# Designing a nanobody against a MoaD/ThiS family protein

The target is a MoaD/ThiS family protein, or possibly one domain of it; members of this family are typically small sulfur carriers with a ubiquitin-like fold. The binder is a nanobody, a single antibody domain that makes contact mainly through three loops, CDR1, CDR2 and CDR3. Both chains are numbered sequentially, so the binder's numbers follow no antibody scheme.

Target sequence: MLVRVLLFAACRRAVENKDSIVVEVPAELDNDGREYCTVETLRKRLPEVLQKLAAHSAVAVNLEYAEAWQRVYSQDEVALIPPVSGG

Starting nanobody: QVQLQESGGGLVQAGGSLRLSCAVSGSISSLKDLDWYRQAPGKQRELVASLTSDGSTSYADSVKGRFTITRDNAKNTVYLQMNSLKPEDTAVYYCHALEPGRSYRAGSTNYWGQGTQVTVSS

Computed backbone of the complex, before any changes:
């Protein structure tokens, strides 16, 4: 499945100031036959250039911070939010 | 404000081809990151193809090798070339653009076209 990930601050800068990236992730099926991935699986599929930043960044799904086990569906809005720093 | 208008849908026999177009207009001065989604009856809307501003493309496994997303910057238009069409490709196809806010807290704006029907007969 494809997931578009919005990028901000240091994460944006790490990918030449692109506003987002698209990540191909292995999908699981829920009880209704809908495809999803977990936030944990999504993190593992992020480009190498983002891996270090992502380890210290939050993932938000539909404007809410998400845990590693939370599900991401095809139409969900996903963001990678780096930590607040002194600059 | 950004406006998206799809065209090129229709009825086609299995194995056939169609080219969808998405015209981008409004306050946008250049093409942004653009997607094609599709929604078959009774299914969730799924991301099928994406085009990032740097020219990178991504495809769902179900369409890899058959679909190609391209753009024409002079016309502010994005295309979806669909080859070797299957009945399973029958869906409404939506052009989509996502405009992130200047920060995470500002939110993002989703732009959707009205959709174009693609029907693939066996």
């Amino acid at each position: 499945m494809l997931v578009r990930v919005l990028l901000f601050a240091a994460c944006r800068r790490a990918v030449e100031n692109k506003d987002s990236i698209v990540v191909e992730v292995p999908a699981e099926l829920d009880n209704d036959g809908r495809e999803y991935c977990t936030v944990e699986t999504l993190r593992k599929r992020l480009p190498e250039v983002l891996q270090k930043l992502a380890a210290h960044s939050a993932v938000a799904v539909n404007l809410e911070y998400a845990e590693a086990w939370q599900r991401v569906y095809s139409q969900d809005e996903v963001a990678l939010i780096p930590p607040v720093s002194g600059g | 404000q950004v406006q998206l208008q799809e065209s090129g849908g229709g009825l086609v026999q299995a194995g056939g081809s169609l080219r969808l177009s998405c015209a981008v207009s409004g306050s946008i001065s250049s093409l942004k990151d653009l997607d094609w989604y599709r929604q078959a009856p009774g299914k969730q809307r799924e991301l099928v193809a994406s085009l990032t501003s740097d020219g990178s493309t991504s495809y769902a496994d179900s369409v890899k090798g058959r679909f190609t997303i391209t753009r024409d910057n002079a016309k502010n238009t994005v295309y979806l070339q669909m080859n070797s069409l299957k009945p399973e490709d029958t869906a409404v196809y939506y052009c989509h653009a996502l405009e992130p806010g200047r920060s995470y807290r500002a939110g993002s704006t989703n732009y959707w076209g009205q959709g174009t029907q693609v029907t693939v007969s066996s």

The site combines strands and loops. Its strands offer the target's Leu2, Arg4, Leu6, Val22, Glu24, Ala60, Ala79 and Ile81, while nearby loops add Phe8, Lys18, Asp19, Leu63, Tyr65, Ser74 and Glu77. It is therefore a greasy patch edged with charges of both signs.

In the starting model, the binder's Tyr104 in CDR3 covers much of the greasy patch. Asp33 and Asp35 in CDR1 pair with the target's Arg4, and Asp54 in CDR2 pairs with its Lys18.

Structures and outcomes alike are computed: each gain, loss or tie below is an estimate, not a measurement.

Each design is made from the running best and compared with it.

## S50L and S108T

Q: Ser50 in CDR2 becomes Leu, and Ser108 in CDR3 becomes Thr. How does the design compare with the starting nanobody, the first running best?

A: It is predicted to bind worse, and the start remains the running best. Ser50 rests against the target's Val22, and Ser108 hydrogen-bonds to its Glu77. The model gives no reliable placement for either new side chain, so the contacts don't explain the drop, and the two edits can't be told apart.

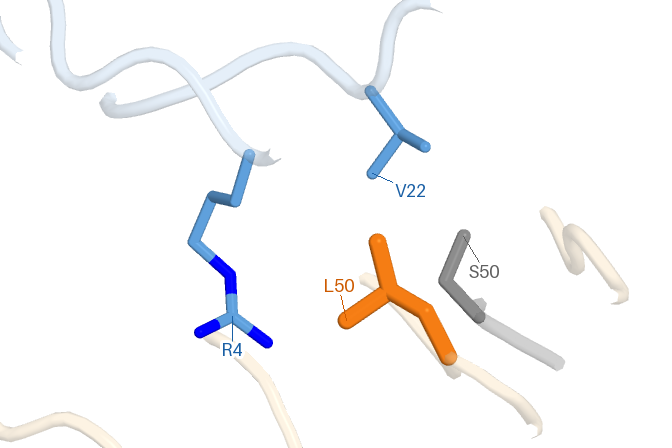
Close-up of S50L, with the old side chain gray, the new one orange and the target's Arg4 and Val22 blue. These views use one predicted model apiece and draw its polar contacts as dashes; only those that persist from model to model count as bonds in the text.

## P100W

Q: Pro100, in CDR3, sits against the target's Asp19. What happens when it becomes Trp?

A: Predicted affinity decreases by a large margin, so the running best is unchanged. Proline is compact, and tryptophan is the largest side chain there is. The new residue has no trustworthy modelled position; a likely reason for the fall is that the loop has little room for such bulk here.

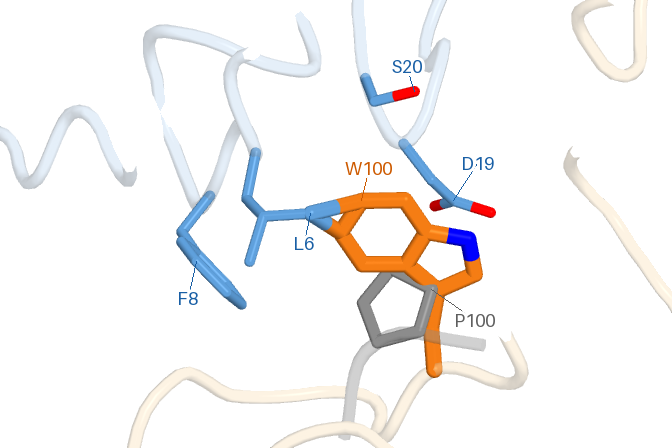
Close-up of P100W, with the target's Leu6, Phe8, Asp19 and Ser20.

## Y104W and T109A

Q: Two CDR3 positions change together: Tyr104, at the greasy patch, becomes Trp, and Thr109, which has no steady contact with the target, becomes Ala. Where does this design land?

A: It comes out far ahead in the prediction and becomes the running best, so both edits are carried forward. Tyr104 packs against the target's Phe8, Ala60, Leu63, Tyr65, Ala79 and Ile81, and its side chain hydrogen-bonds to the backbone of Leu63. Trp104 keeps most of that packing but loses the hydrogen bond and the contact with Ala79. The larger aromatic surface may suit this greasy patch better, though the pair alone can't show which edit matters. Ala109 still makes no steady contact.

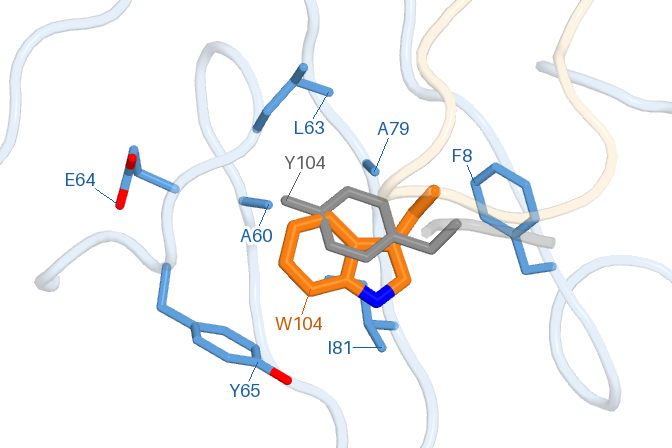
Close-up of Y104W, with the target's Phe8, Ala60, Leu63, Glu64, Tyr65, Ala79 and Ile81.

## D33Q and L98W

Q: In CDR1, Asp33 becomes Gln; in CDR3, Leu98 becomes Trp. Is the pair an improvement on the running best?

A: The design scores below the running best, which stays in place. Asp33 has a salt bridge with the target's Arg4 and a hydrogen bond to its Ser20, whereas uncharged Gln33 only grazes both residues. Trp98 keeps Leu98's packing on the target's Arg4 and Leu6 and adds Ser20. Elsewhere, the binder's Ser50, Asp54 and Lys64 lose contacts with the target's Val22, Lys18 and Glu24. Losing the charge at position 33 may contribute, but the pair doesn't isolate it.

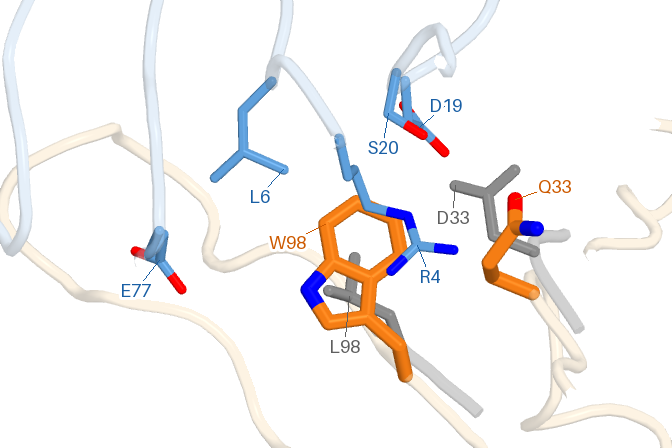
Close-up of L98W and D33Q, with the target's Arg4, Leu6, Asp19, Ser20 and Glu77.

## R102P

Q: Arg102, in CDR3, does no more than brush the target's Phe8. What does replacing it with Pro do?

A: The prediction is a tie, and the running best keeps its Arg102. Pro102 makes no lasting contact with the target. Since the arginine contributes little contact to begin with, its removal plausibly costs little.

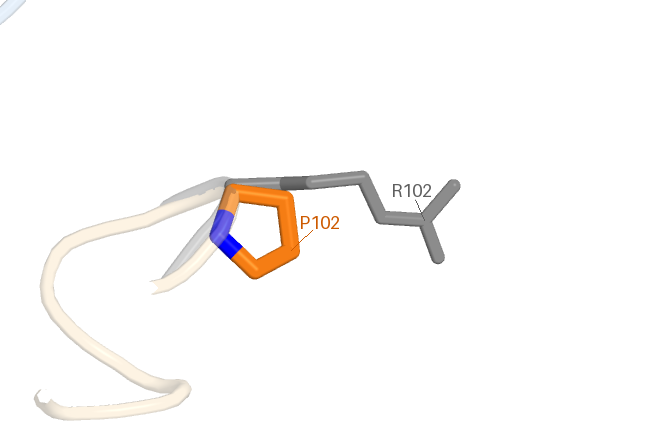
Close-up of R102P, where no target residue is close enough to be drawn.

## K32D and W104S

Q: Lys32 in CDR1 becomes Asp, and Trp104 in CDR3 becomes Ser. How does this double change fare?

A: It is predicted to bind far worse, so neither edit is kept. Lys32 forms a salt bridge with the target's Asp19, although it also lies near the like-charged Arg12. Trp104 covers the greasy patch. Neither replacement can be placed with confidence, but an aspartate near Asp19 would set like charges together, and serine is small and polar where tryptophan is large and aromatic. Either change could do harm, and this design doesn't divide the blame.

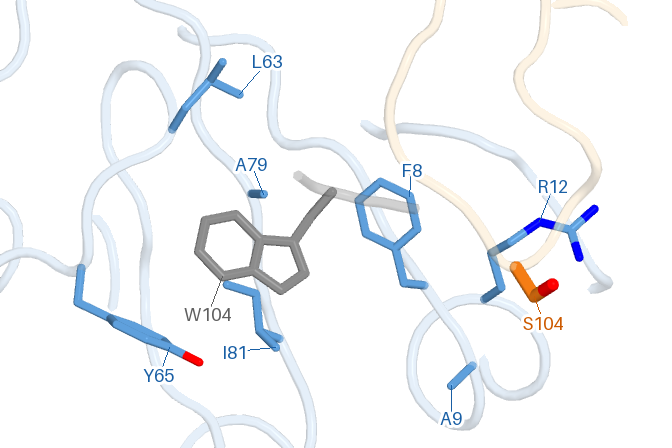
Close-up of W104S, laid onto the earlier design's pose, with the target's Phe8, Ala9, Arg12, Leu63, Tyr65, Ala79 and Ile81.

## W104A

Q: Now Trp104 changes alone, to Ala. What is the effect?

A: Predicted affinity decreases sharply, and Trp104 stays. Ala104 still touches the target's Phe8 and Ile81 but loses Ala60, Leu63 and Tyr65. The binder's Ser50 also loses its contacts with the target's Arg4 and Val22. With a single edit, the result does point to this position: a small side chain probably leaves much of the greasy patch uncovered.

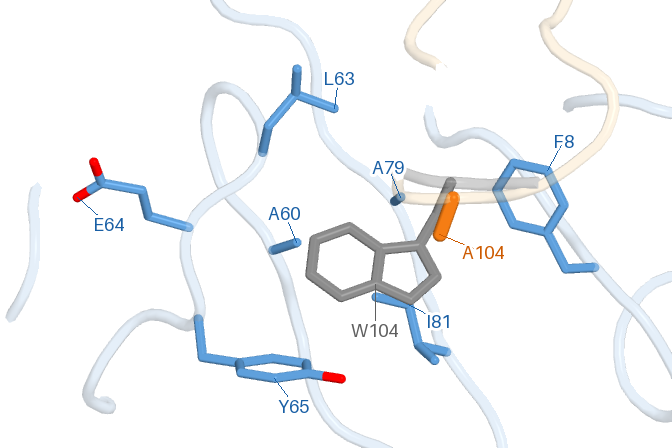
Close-up of W104A, with the target's Phe8, Ala60, Leu63, Glu64, Tyr65, Ala79 and Ile81.

## R102P and W104Y

Q: Pro returns at position 102, this time with Trp104 changed to Tyr. Where does the design stand against the running best?

A: It falls far behind in the prediction, and the running best is retained. Because R102P alone is a tie, the loss points mainly to W104Y. Yet Tyr104 keeps most of the packing, regains the target's Ala79 and hydrogen-bonds through its side chain to the backbone of Leu63; only Tyr65 drops out. Contacts of the binder's Lys32, Arg45 and Ser50 with the target's Asp19, Gln75 and Arg4 also disappear. The local contacts don't account for so large a fall, but tryptophan's greater aromatic surface remains a reasonable explanation.

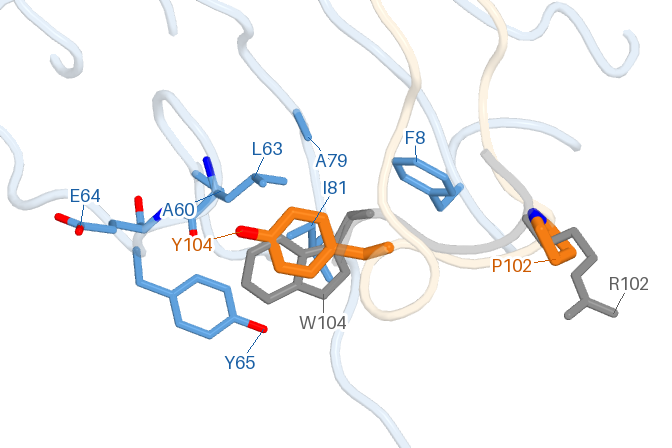
Close-up of W104Y and R102P, with the target's Phe8, Ala60, Leu63, Glu64, Tyr65, Ala79 and Ile81.

## S103E

Q: Ser103, beside the key tryptophan in CDR3, becomes Glu. Does the added negative charge matter?

A: The design scores level with the running best, which carries on unchanged. Both Ser103 and Glu103 make only a marginal contact with the target's Phe8. The new charge finds no partner at the interface, which fits the lack of a predicted effect.

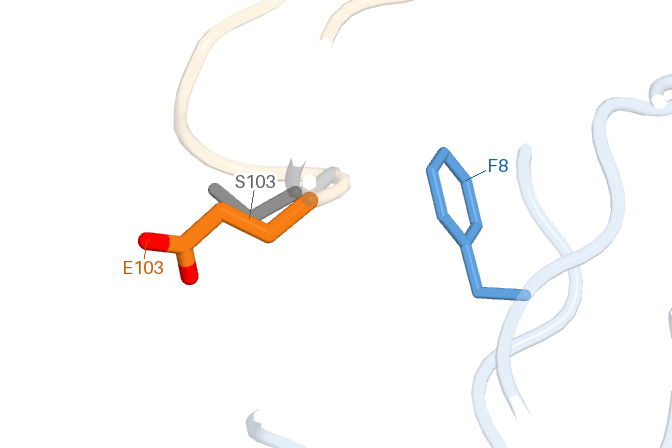
Close-up of S103E, with the target's Phe8.

## S56D and A106T

Q: Ser56 in CDR2, at the edge of the target's Lys18, becomes Asp, while Ala106 in CDR3 becomes Thr. What does the pair achieve?

A: No real change is predicted, and neither edit is adopted. Asp56 gains a salt bridge with the target's Lys18, as opposite charges would allow, while position 106 has no steady contact before or after. The binder's Ser50 loses its packing on the target's Val22, which may offset the gain, but the pair leaves that open.

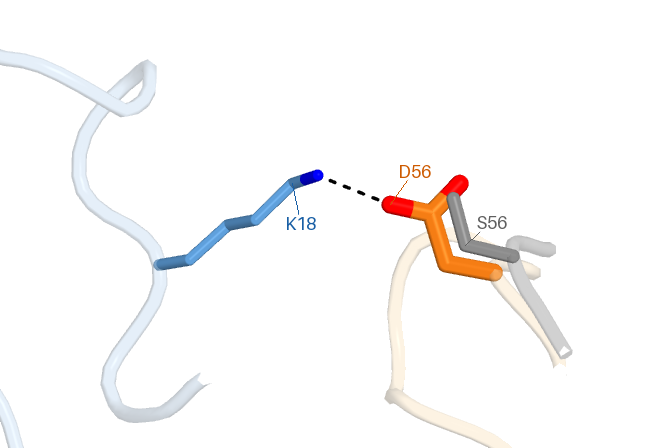
Close-up of S56D, with the target's Lys18.

## S50R

Q: Ser50, in CDR2, hydrogen-bonds to the target's Arg4 and lies against its Val22. How does Arg do in its place?

A: It comes out far behind in the prediction, so Ser50 remains. Arg50 gains hydrogen bonds to the target's Ser20 and packs on its Ile21 and Val22, but it also brings a second positive charge close to Arg4. That repulsion is a likely cost. The binder's Lys32, Asp33 and Asp54 lose contacts with the target's Asp19, Arg4 and Lys18, although its Tyr37 gains a hydrogen bond to Arg4.

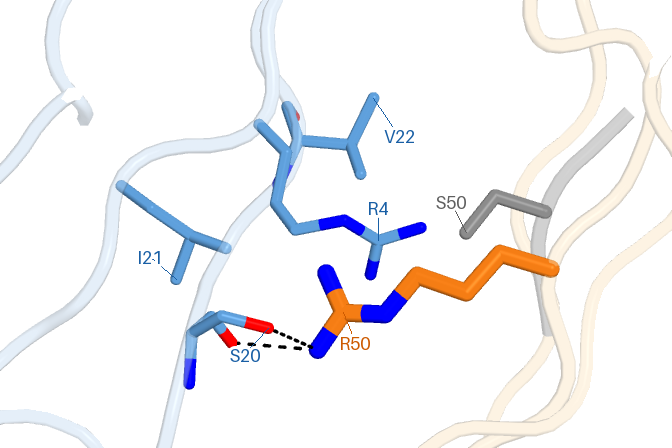
Close-up of S50R, with the target's Arg4, Ser20, Ile21 and Val22.

## D33W

Q: Asp33, in CDR1, is paired with the target's Arg4. What if it becomes Trp?

A: The design is predicted to bind worse, and Asp33 is kept. Trp33 packs on the target's Arg4, Asp19 and Ser20 and holds the hydrogen bond to Ser20, but it can't form the salt bridge. The binder's Ser50 and Leu98 also lose packing on the target's Val22 and Arg4. The added bulk may disturb neighboring contacts.

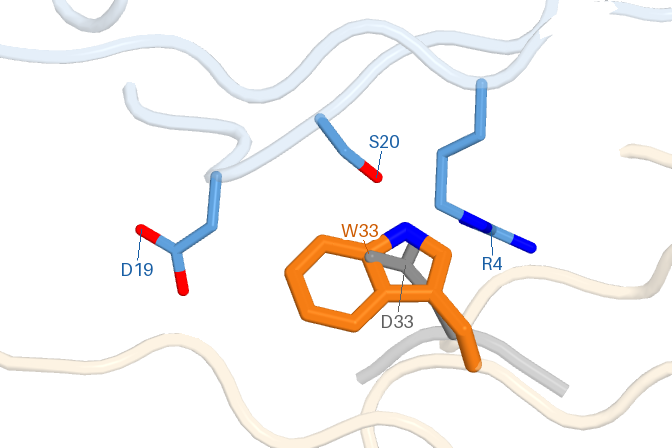
Close-up of D33W, with the target's Arg4, Asp19 and Ser20.

## S58P

Q: Ser58, in CDR2, packs on the target's Val22. Can Pro stand in for it?

A: The prediction shows no meaningful difference, and the running best keeps serine. Pro58 also packs on Val22, so the local contact survives. More distant contacts made by the binder's Lys32, Ser50 and Leu98 drop out, yet the score holds; the contacts don't say why.

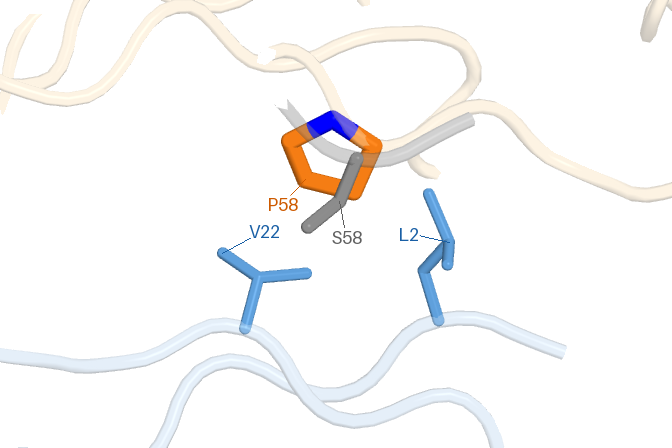
Close-up of S58P, with the target's Leu2 and Val22.

## Y59F

Q: Tyr59, in CDR2, lies at the fringe of the target's Leu2 and Glu24. What does removing its hydroxyl, by changing it to Phe, do?

A: Predicted affinity is essentially unchanged, and Tyr59 stays. Phe59 has the same slight contact with both target residues, so the hydroxyl seems to matter little here. The binder's Leu98 loses its packing on the target's Arg4, without a visible penalty.

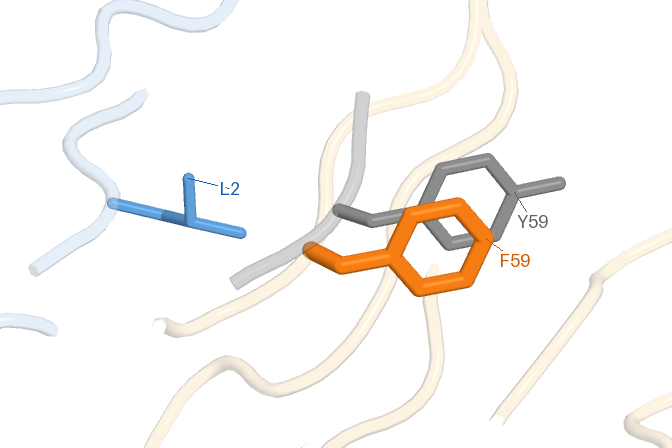
Close-up of Y59F, with the target's Leu2.

## G107L

Q: Gly107, in CDR3, is close to the target's Leu63 and Glu77 but has only a slight contact with them. How does Leu perform there?

A: It scores below the running best, and glycine is retained. Leu107 does pack on the target's Leu63, so the contacts alone would not forecast a loss. Glycine has no side chain beyond a hydrogen, and the bulk of leucine may crowd this part of the loop.

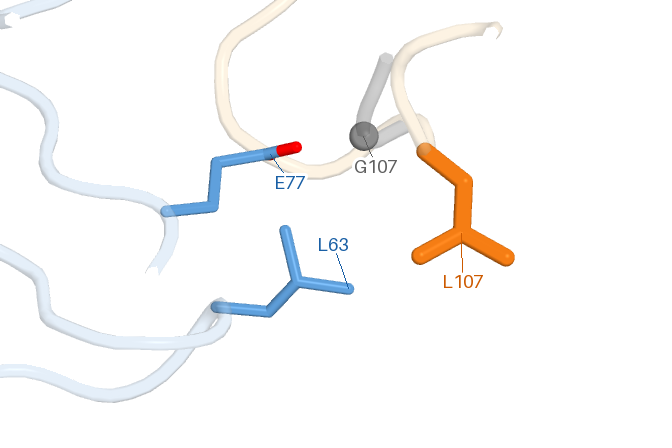
Close-up of G107L, with the target's Leu63 and Glu77.

## D35K

Q: Asp35, in CDR1, forms a salt bridge with the target's Arg4. What follows when its charge is reversed with Lys?

A: Predicted affinity decreases greatly, and Asp35 is kept. Lys35 has no dependable modelled position, but the chemistry suggests a reason: an attractive pair is replaced by two positive charges that would repel.

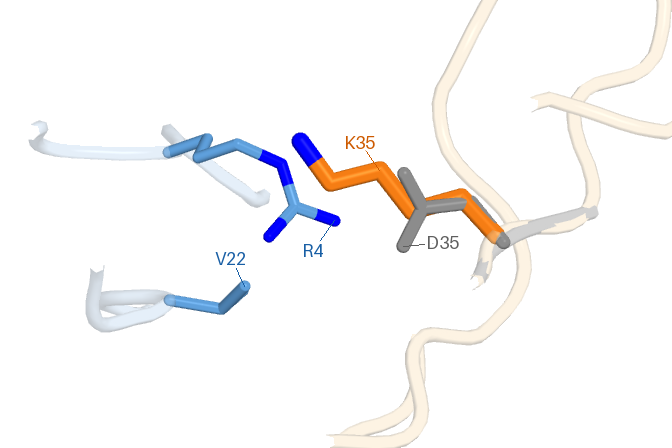
Close-up of D35K, laid onto the earlier design's pose, with the target's Arg4 and Val22.

## Y59N and R105F

Q: Tyr59 in CDR2 becomes Asn, and Arg105 in CDR3 becomes Phe. Does the combination shift the prediction?

A: It ends roughly even with the running best, which is left as it is. Asn59 stays at the fringe of the target's Leu2 and Glu24. Arg105's side chain hydrogen-bonds to the backbone of the target's Leu63, while Phe105 only skims that residue. The binder's Ser50 loses its hydrogen bond to Arg4, and its Tyr37 gains packing on Gln75. These shifts may balance, but the pair can't show it.

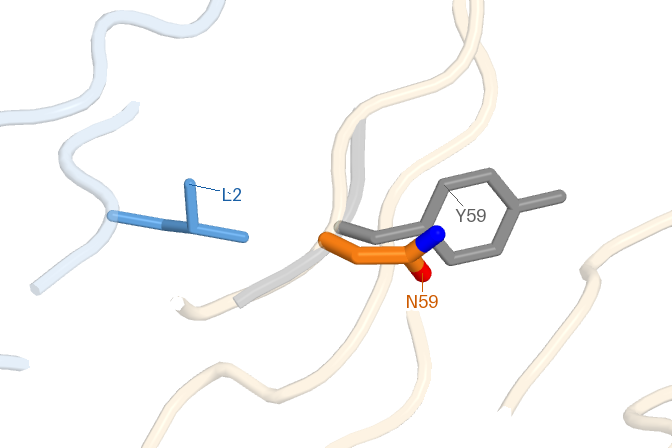
Close-up of Y59N, with the target's Leu2.

## D33V

Q: Position 33 changes once more, from Asp to Val. How does the smaller nonpolar side chain compare?

A: It comes out ahead in the prediction and becomes the running best, so Val33 is carried forward. Val33 packs on the target's Arg4 but gives up the salt bridge and the hydrogen bond to Ser20. Contacts of the binder's Ser50, Asp54 and Lys64 with the target's Val22, Lys18 and Glu24 also fade, while its Asp61 gains packing on Glu24. The contacts don't explain the gain. One possibility is that a compact nonpolar residue suits this spot, with Asp35 still there to pair with Arg4.

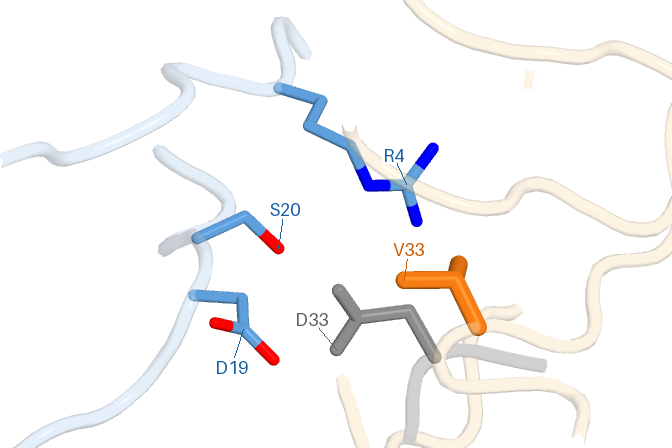
Close-up of D33V, with the target's Arg4, Asp19 and Ser20.

## P100W with Val33 and Trp104 in place

Q: P100W returns, now on the new running best. Does the changed background alter its result?

A: The design is again predicted to bind worse, and Pro100 stays. This time Trp100 has a clear modelled position, packing on the target's Leu6, Phe8, Asp19 and Ser20. The binder's Lys32 gains packing on Asp19, and its Ser56 a hydrogen bond to Lys18. More contact doesn't bring a better score, so the bulk may carry a cost that the contacts don't show.

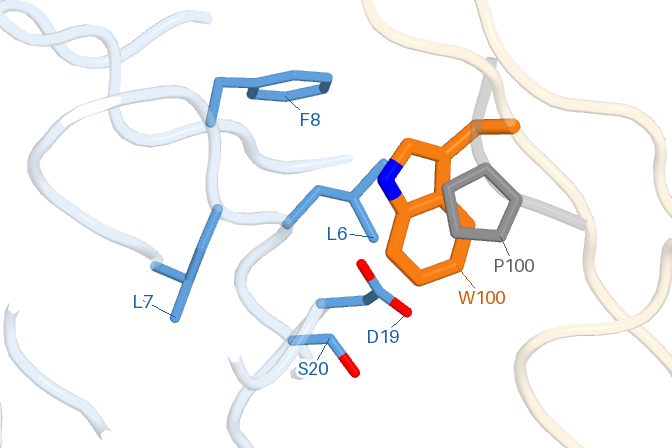
Close-up of P100W, with the target's Leu6, Leu7, Phe8, Asp19 and Ser20.

## The best design

The overall best carries Y104W, T109A and D33V, and its predicted affinity is far above that of the starting nanobody.

Final nanobody: QVQLQESGGGLVQAGGSLRLSCAVSGSISSLKVLDWYRQAPGKQRELVASLTSDGSTSYADSVKGRFTITRDNAKNTVYLQMNSLKPEDTAVYYCHALEPGRSWRAGSANYWGQGTQVTVSS

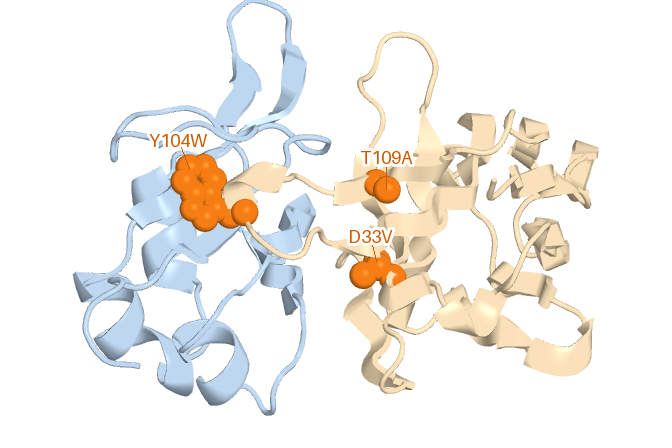
The whole final complex, with the target pale blue, the binder pale orange and the side chains that differ from the start shown as orange spheres.

## What this target wants from a binder

The predictions favor a large aromatic side chain at binder position 104, set against the target's Phe8, Ala60, Leu63, Tyr65 and Ile81. Trp is the best residue tried there. Ala alone falls far behind, as does Tyr beside an R102P edit that is neutral by itself; Ser also does, though alongside K32D.

Near the target's Arg4, they favor a negative charge at position 35 and a small, uncharged Ser at 50. Adding positive charge at either position is predicted to be costly. Leu at 50 also scores lower, but only together with S108T. Position 33 favors compact, nonpolar Val over Asp, and Trp does worse than Asp. Gln is less certain because it was tried only with L98W.

Pro100 and Gly107 are best left compact: Trp at 100 scores lower in both backgrounds, and Leu at 107 does too, despite new contacts. Positions 58, 102 and 103 tolerate the single edits tried, as 59 does Phe. The salt bridges from Lys32 to the target's Asp19 and from Asp54 to its Lys18 make sense by charge, but no single edit tests either one.

The broader lesson is to cover the greasy patch with a broad aromatic ring, match charge around Arg4, and avoid bulk where the loops are tight. A new contact is not, by itself, a predicted gain.